The surface covered by this binder was a patch of strands and loops on a lysozyme inhibitor from Pseudomonadota. At its centre lay a loop of valine, alanines, serine and glycine, bordered by larger aromatic and charged residues. The binder was a helical minibinder of 94 residues. All structures and binding outcomes described here were predicted by computation, and none was measured.

Target sequence: MKYLIGASLIALALAGCNSYPAKNAPQENSVPSTPAETQVINFVGPMDLTIQLKSSDNFETAEMTDNSGRVHHLKQTVAASGVRLANDQGVSIHFKRGEGIVELVKDKPISITEYKK

Starting binder sequence: SPHLSKFNRKKLRKAVKLLRKEIKKNRKIIVEEMGVNPKYFLEFARMVAEEALVEGTSLDVIRDIIKEQAGFLYDEKELDFWVKMVHKVLKRVN

Computed backbone of the complex, before any changes:
């Protein structure tokens, strides 16, 4: 089953001008594989907290690793804004535009910021 | 939902259909500006609609429900978008 989030065909020929991407649009890869890309987001928080969030299904699920090396398996869940992932043990992460809140313990929110460098 | 009357369950089903239409119309705002997967946006909207069918469907009640449920990552424009969308839908089913 293929993901055609390609509904985001935003590369939409609205360019209308003579500029074109030069190479064929990546609408169809000549390579037959459609591997899931692993996405990693790293966050930092207070007291040297580091969080790694890793997903290969566009954050439908994710593995979250904290400083202790503990790995939490999270699933995306309801959100009014941004992306929230949680498990049944009260562990959750909720992020938007490089800012977020993680709860390693239920109801104990910790502010985090995406680390890019 | 088992806690809703039979009458309110019918209203909720109709509301969900209308919410899907609203989400389709506003997909760009929801995905690109608010950063939410439409599936989980709809689930949040369903929860709000369900509670409002019990507590009341006025603008102020809907706003309070959303503020209680939304967590930390929203701004006032997003809240206004939510309130307007849910209120419009619930007026049509109420």

In the starting model, binder helix 2 laid Y40, E43, F44 and M47 along target residues Q76 to A80. The binder's E33 and M34 made backbone hydrogen bonds to target R97, S81 and G82, and its loop residues F72 and L73 rested against target I101, H94 and F95. From helix 4, E78 bonded to target S81 and K96, and W82 to target A80. Each mutant was compared with the parent, meaning the best design up to that point.

Y74I was predicted to stabilize the complex. The tyrosine, in a binder loop, had only grazed target S81, and the isoleucine made similarly faint contact with A80 and S81. The binder shifted, and its M34 and L73 lost their backbone hydrogen bonds to S81. A smaller side chain may have let the loop settle differently, but the contacts did not explain the gain. This mutant became the parent.

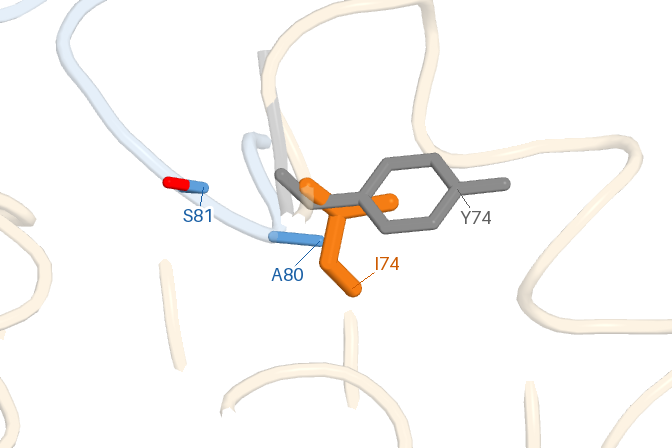
Y74I, with the old binder laid onto the new pose, the old side chain in gray, the new one in orange and target A80 and S81 in blue. In every panel, a dashed line is a polar contact in that particular model; the text goes by what most predictions agree on, which may be fewer bonds.

L73I, in the same loop, left computed binding about where it was. Like leucine, isoleucine lay against target H94, F95 and K96, and it added contact with S81 and a backbone hydrogen bond to K96. This patch apparently accepted either shape of aliphatic side chain. The parent kept its leucine.

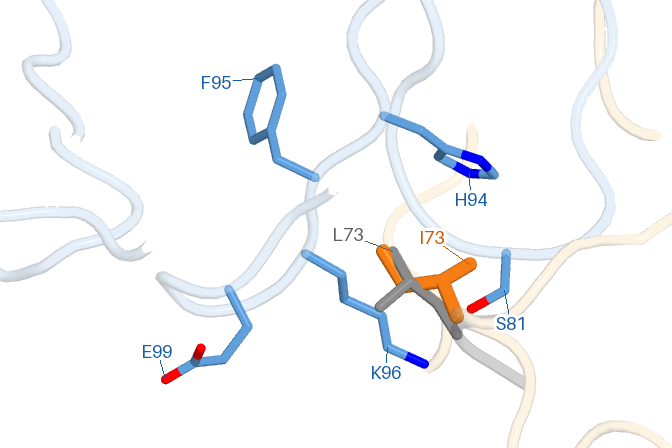
L73I beside target S81, H94, F95, K96 and E99.

The predicted effect of L59E was neutral. This helix 3 position had no lasting contact with the target as either leucine or glutamate, which probably explained why a new charge mattered so little. The substitution was not retained.

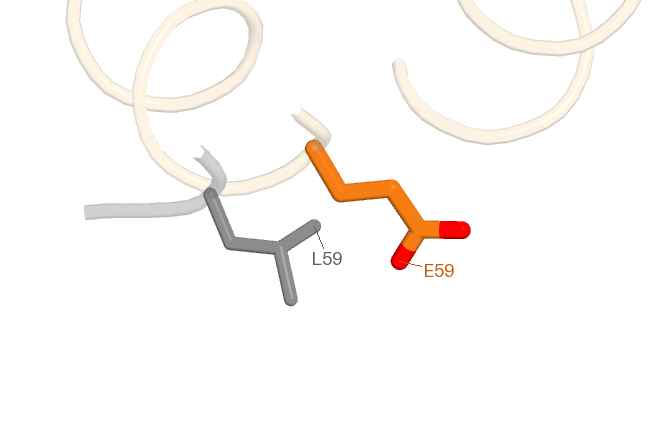
L59E, with no target residue near enough to be drawn.

With W82Q, the modelled interaction got stronger. The tryptophan in helix 4 had leaned on target A80 and hydrogen-bonded to its backbone, and glutamine kept the bond without the packing. As the pose adjusted, binder F41 reached A80 and M34 regained its backbone bond to target S81, while V36 lost contact with target G82. The slimmer donor may have served the same backbone oxygen while leaving more room for the target loop. W82Q was carried forward.

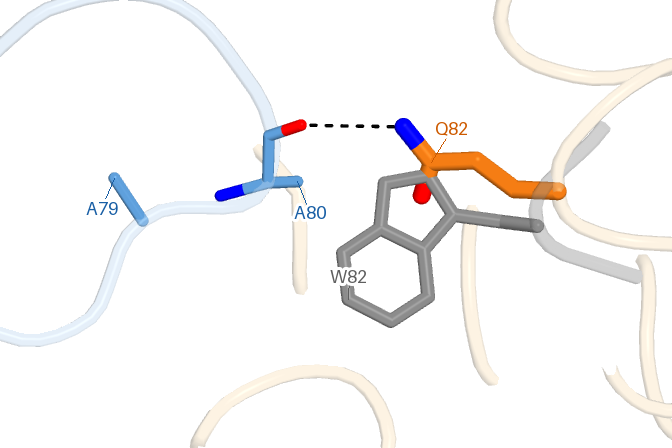
W82Q next to target A79 and A80.

F7K made no appreciable difference to predicted binding. Neither side chain at this helix 1 position engaged the target consistently. Binder L73 picked up a backbone hydrogen bond to target S81, without evident benefit, and the parent stayed as it was.

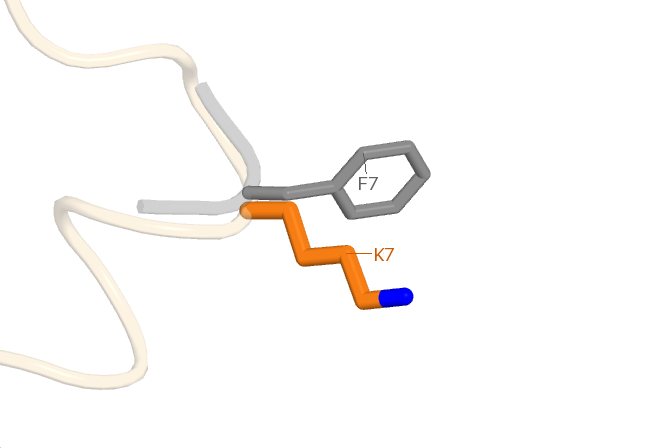
F7K, with no target residue within drawing range.

The double mutant M34E and L42Y was expected to be a weaker binder. Glutamate at position 34, in helix 1, preserved the backbone bonds to target S81 and G82, and position 42, in helix 2, had no stable target contact before or after. The binder moved, however, and its K39 lost a salt bridge to target E60. A charge beside the target loop or altered packing within the binder could have been responsible, but the substitutions were not tested separately. Both were dropped.

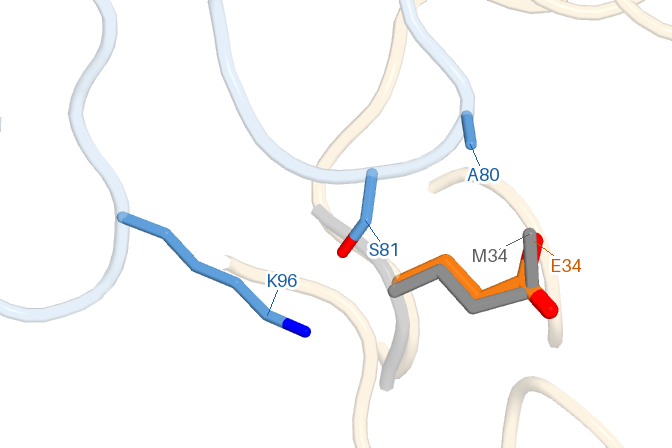
M34E with target A80, S81 and K96.

Computed binding held roughly level with E32K. The backbone of this helix 1 glutamate had hydrogen-bonded to target R97, whereas lysine, in a shifted pose, only brushed the arginine. Neither that bond nor the negative charge seemed essential. The parent retained E32.

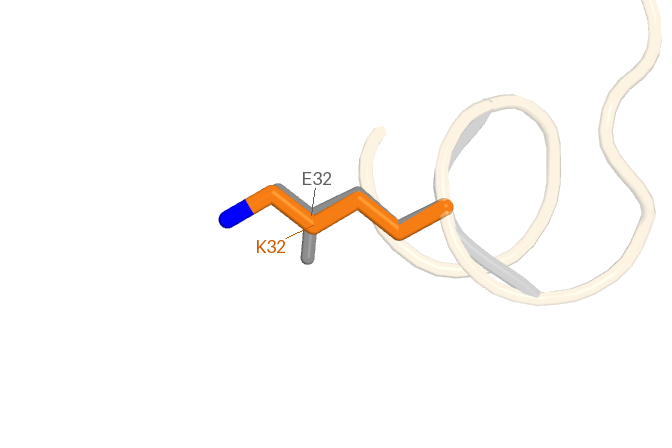
E32K, with the old binder laid onto the new pose and no target residue close enough to show.

When E33N and F72P were introduced together, computed binding went up. Asparagine maintained the backbone bond from helix 1 to target R97. In the binder loop, phenylalanine had lain against target G100 and I101, while proline sat against Y3 and I101. Proline offers a compact nonpolar ring and restricts the backbone, so it may have steadied the loop between those residues, although the gain could not be assigned to either substitution alone. Both passed into the parent.

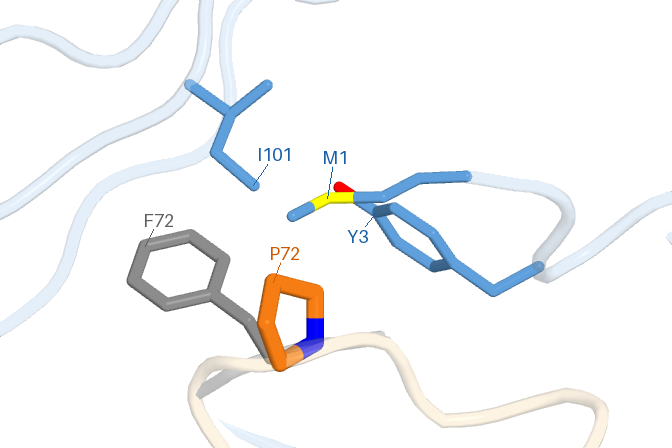
F72P near target M1, Y3 and I101, with the old binder laid onto the new pose.

A70L was predicted to destabilize the complex. The alanine in helix 3 had lightly touched target Y3, A80 and H94. Leucine kept only a glancing contact with A80, and the pose changed, suggesting that the space was too tight for a larger side chain. Alanine stayed.

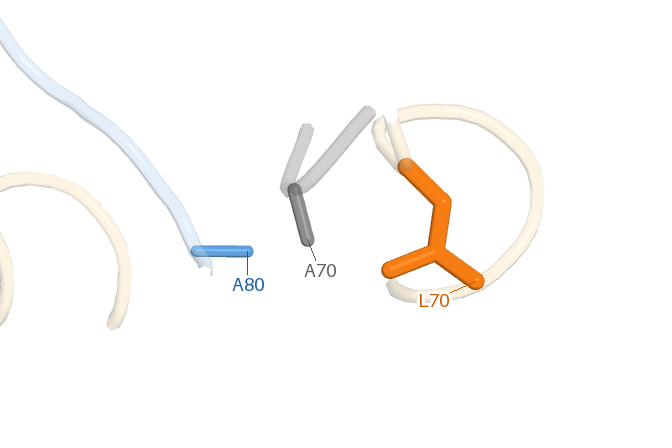
A70L beside target A80.

Pairing Q69I with P72H had a negative predicted effect. Binder Q69, in helix 3, had formed a backbone-to-backbone hydrogen bond with target L4, but isoleucine held no steady contact. Histidine at loop position 72 still met target I101 and no longer packed against Y3. The binder shifted, and its L73 gained a backbone bond to target S81. A looser hold on the target's N-terminal segment was a plausible cause, to which either substitution could have contributed. Neither was kept.

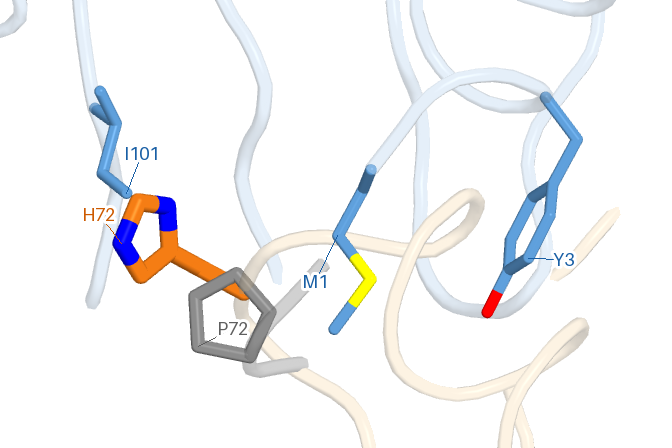
P72H with target M1, Y3 and I101.

The modelled interaction got weaker with A70Y. Like leucine, tyrosine gave up alanine's light contacts with target Y3 and H94 and merely skimmed A80 in an altered pose. Since an aliphatic and an aromatic replacement behaved alike, bulk was the likely problem. The parent was unchanged.

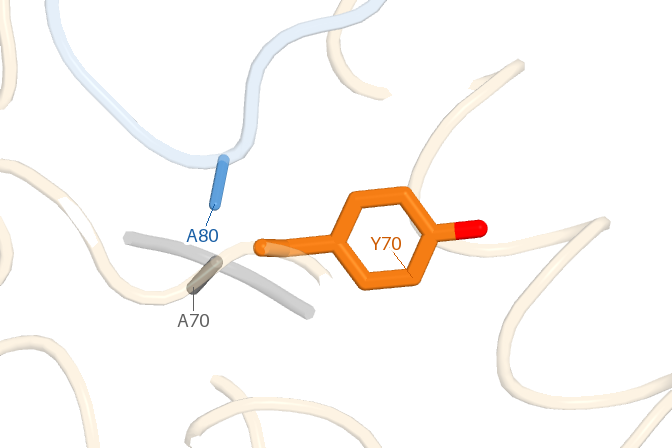
A70Y beside target A80.

For I74K combined with E78S, computed binding went down. Lysine in the loop lost isoleucine's faint contacts with target A80 and S81, and serine in helix 4 lost glutamate's hydrogen bond to S81 and salt bridge to K96. In the shifted pose, binder D75 engaged S81 and L73 reached target I101, but backbone bonds from binder E32, M34 and L73 to target R97, S81 and K96, respectively, disappeared. Removing an acid and adding a base probably suited this positively charged part of the target poorly, though the share of each substitution was unknown. The pair was discarded.

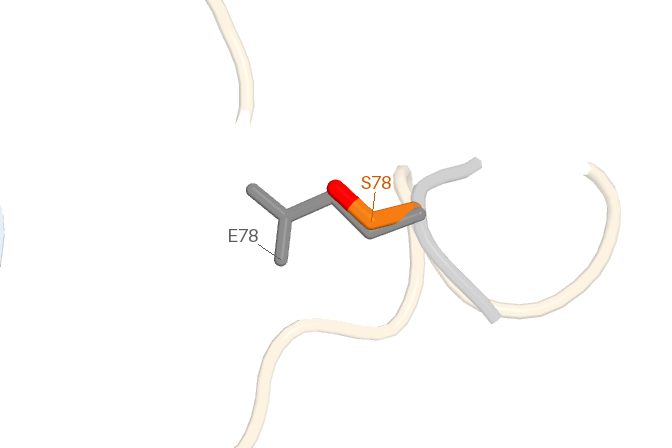
E78S, with the old binder laid onto the new pose and no target residue near enough to appear.

M47Y was expected to bind about as well as the parent. Methionine in helix 2 had rested on target A7 and V78, while tyrosine found no consistent partner. That packing therefore appeared dispensable, perhaps because binder Y40, E43 and F44 also covered V78. Methionine remained in place.

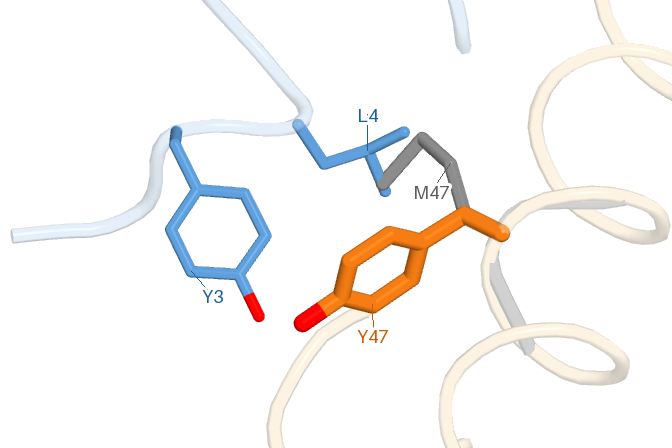
M47Y near target Y3 and L4, with the old binder laid onto the new pose.

E32K, now made in the parent carrying N33 and P72, again had a neutral predicted effect. As before, the backbone bond to target R97 gave way to a marginal contact. The repeat suggested that this position tolerated a charge reversal whether its neighbour was acidic or neutral. It was not adopted.

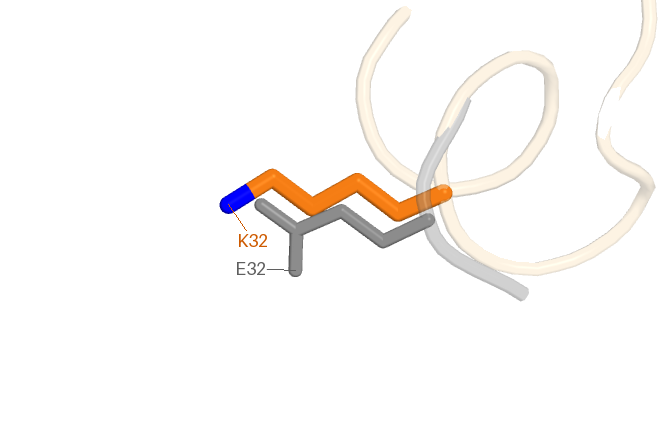
E32K, with no target residue close enough to be drawn.

A70G left the modelled interaction essentially unchanged. Glycine preserved the same slight contacts with target Y3, A80 and H94. Taken with the leucine and tyrosine mutants, this implied that smallness mattered more here than anything the alanine methyl group supplied. The parent kept A70.

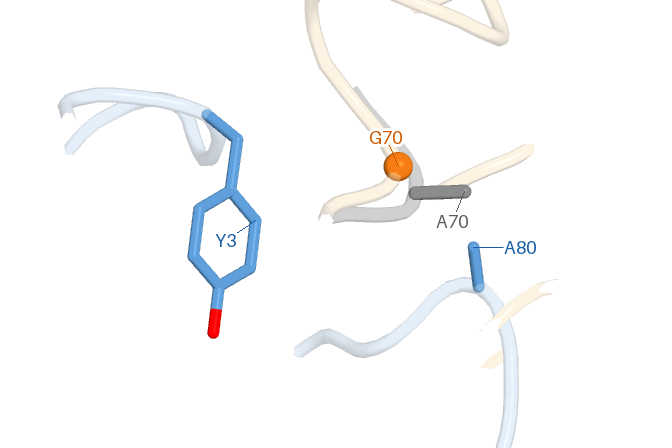
A70G with target Y3 and A80.

Together, N37T and L73A were predicted to destabilize the complex. In the loop before helix 2, asparagine had barely reached target E60 and Q76, and threonine formed a hydrogen bond to Q76. Alanine at position 73 touched target S81 and K96 and bonded to them through its backbone, but lost leucine's packing on H94 and F95. The pose moved, breaking the bond from binder E32 to target R97 and separating binder M47 from target V78. The added hydrogen bonds apparently did not make up for lost nonpolar contact, although L73A was never tested alone. Neither substitution was carried forward.

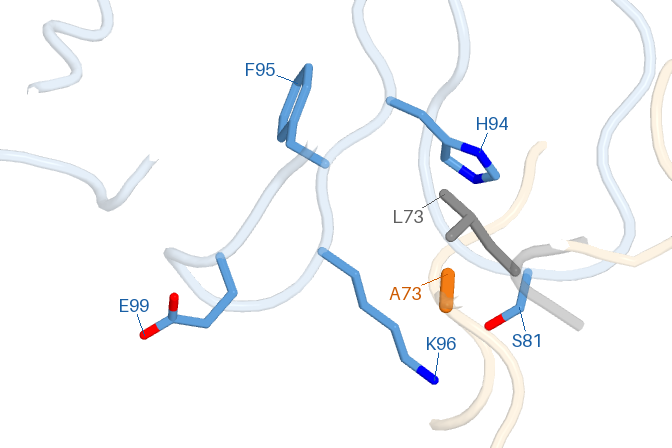
L73A beside target S81, H94, F95, K96 and E99.

The best design overall carried E33N, F72P, Y74I and W82Q. It was expected to be a far stronger binder than the starting design, and its interface was predicted with confidence.

Final binder sequence: SPHLSKFNRKKLRKAVKLLRKEIKKNRKIIVENMGVNPKYFLEFARMVAEEALVEGTSLDVIRDIIKEQAGPLIDEKELDFQVKMVHKVLKRVN

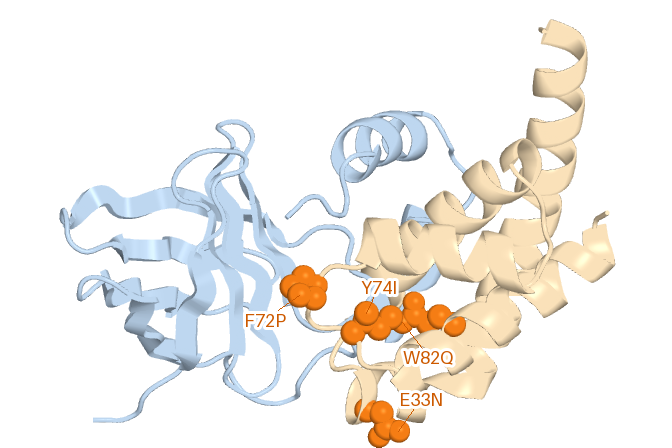
The whole final complex, with the target in pale blue, the binder in pale orange and the side chains that differ from the start as orange spheres.

The predictions favored a binder that surrounded the target loop from V78 to G82 with nonpolar packing and hydrogen bonds. In the final model, the binder's aromatic Y40, F41 and F44 covered target Q76 to A80, with Y40 also bonding to target E60, though none of them was varied. The backbone of binder residues 32 to 34 met target R97, S81 and G82. At binder position 82, a slim hydrogen-bond donor was preferred to tryptophan, and at 74, isoleucine to tyrosine. Position 70 called for alanine or glycine, and position 73 was served equally by leucine or isoleucine against target H94 and F95.

With less certainty, since the evidence came from paired substitutions, the predictions also favored an acid at binder position 78 facing target K96, proline at 72 against target Y3 and I101, and a backbone bond from Q69 to target L4. The changes to avoid were bulk at position 70 and, more tentatively, a shortened side chain at 73, an acid at 34 or a base at 74. Binder positions 7, 32, 47 and 59 tolerated the substitutions tried, and an extra hydrogen bond was not in itself a sign of stronger predicted binding.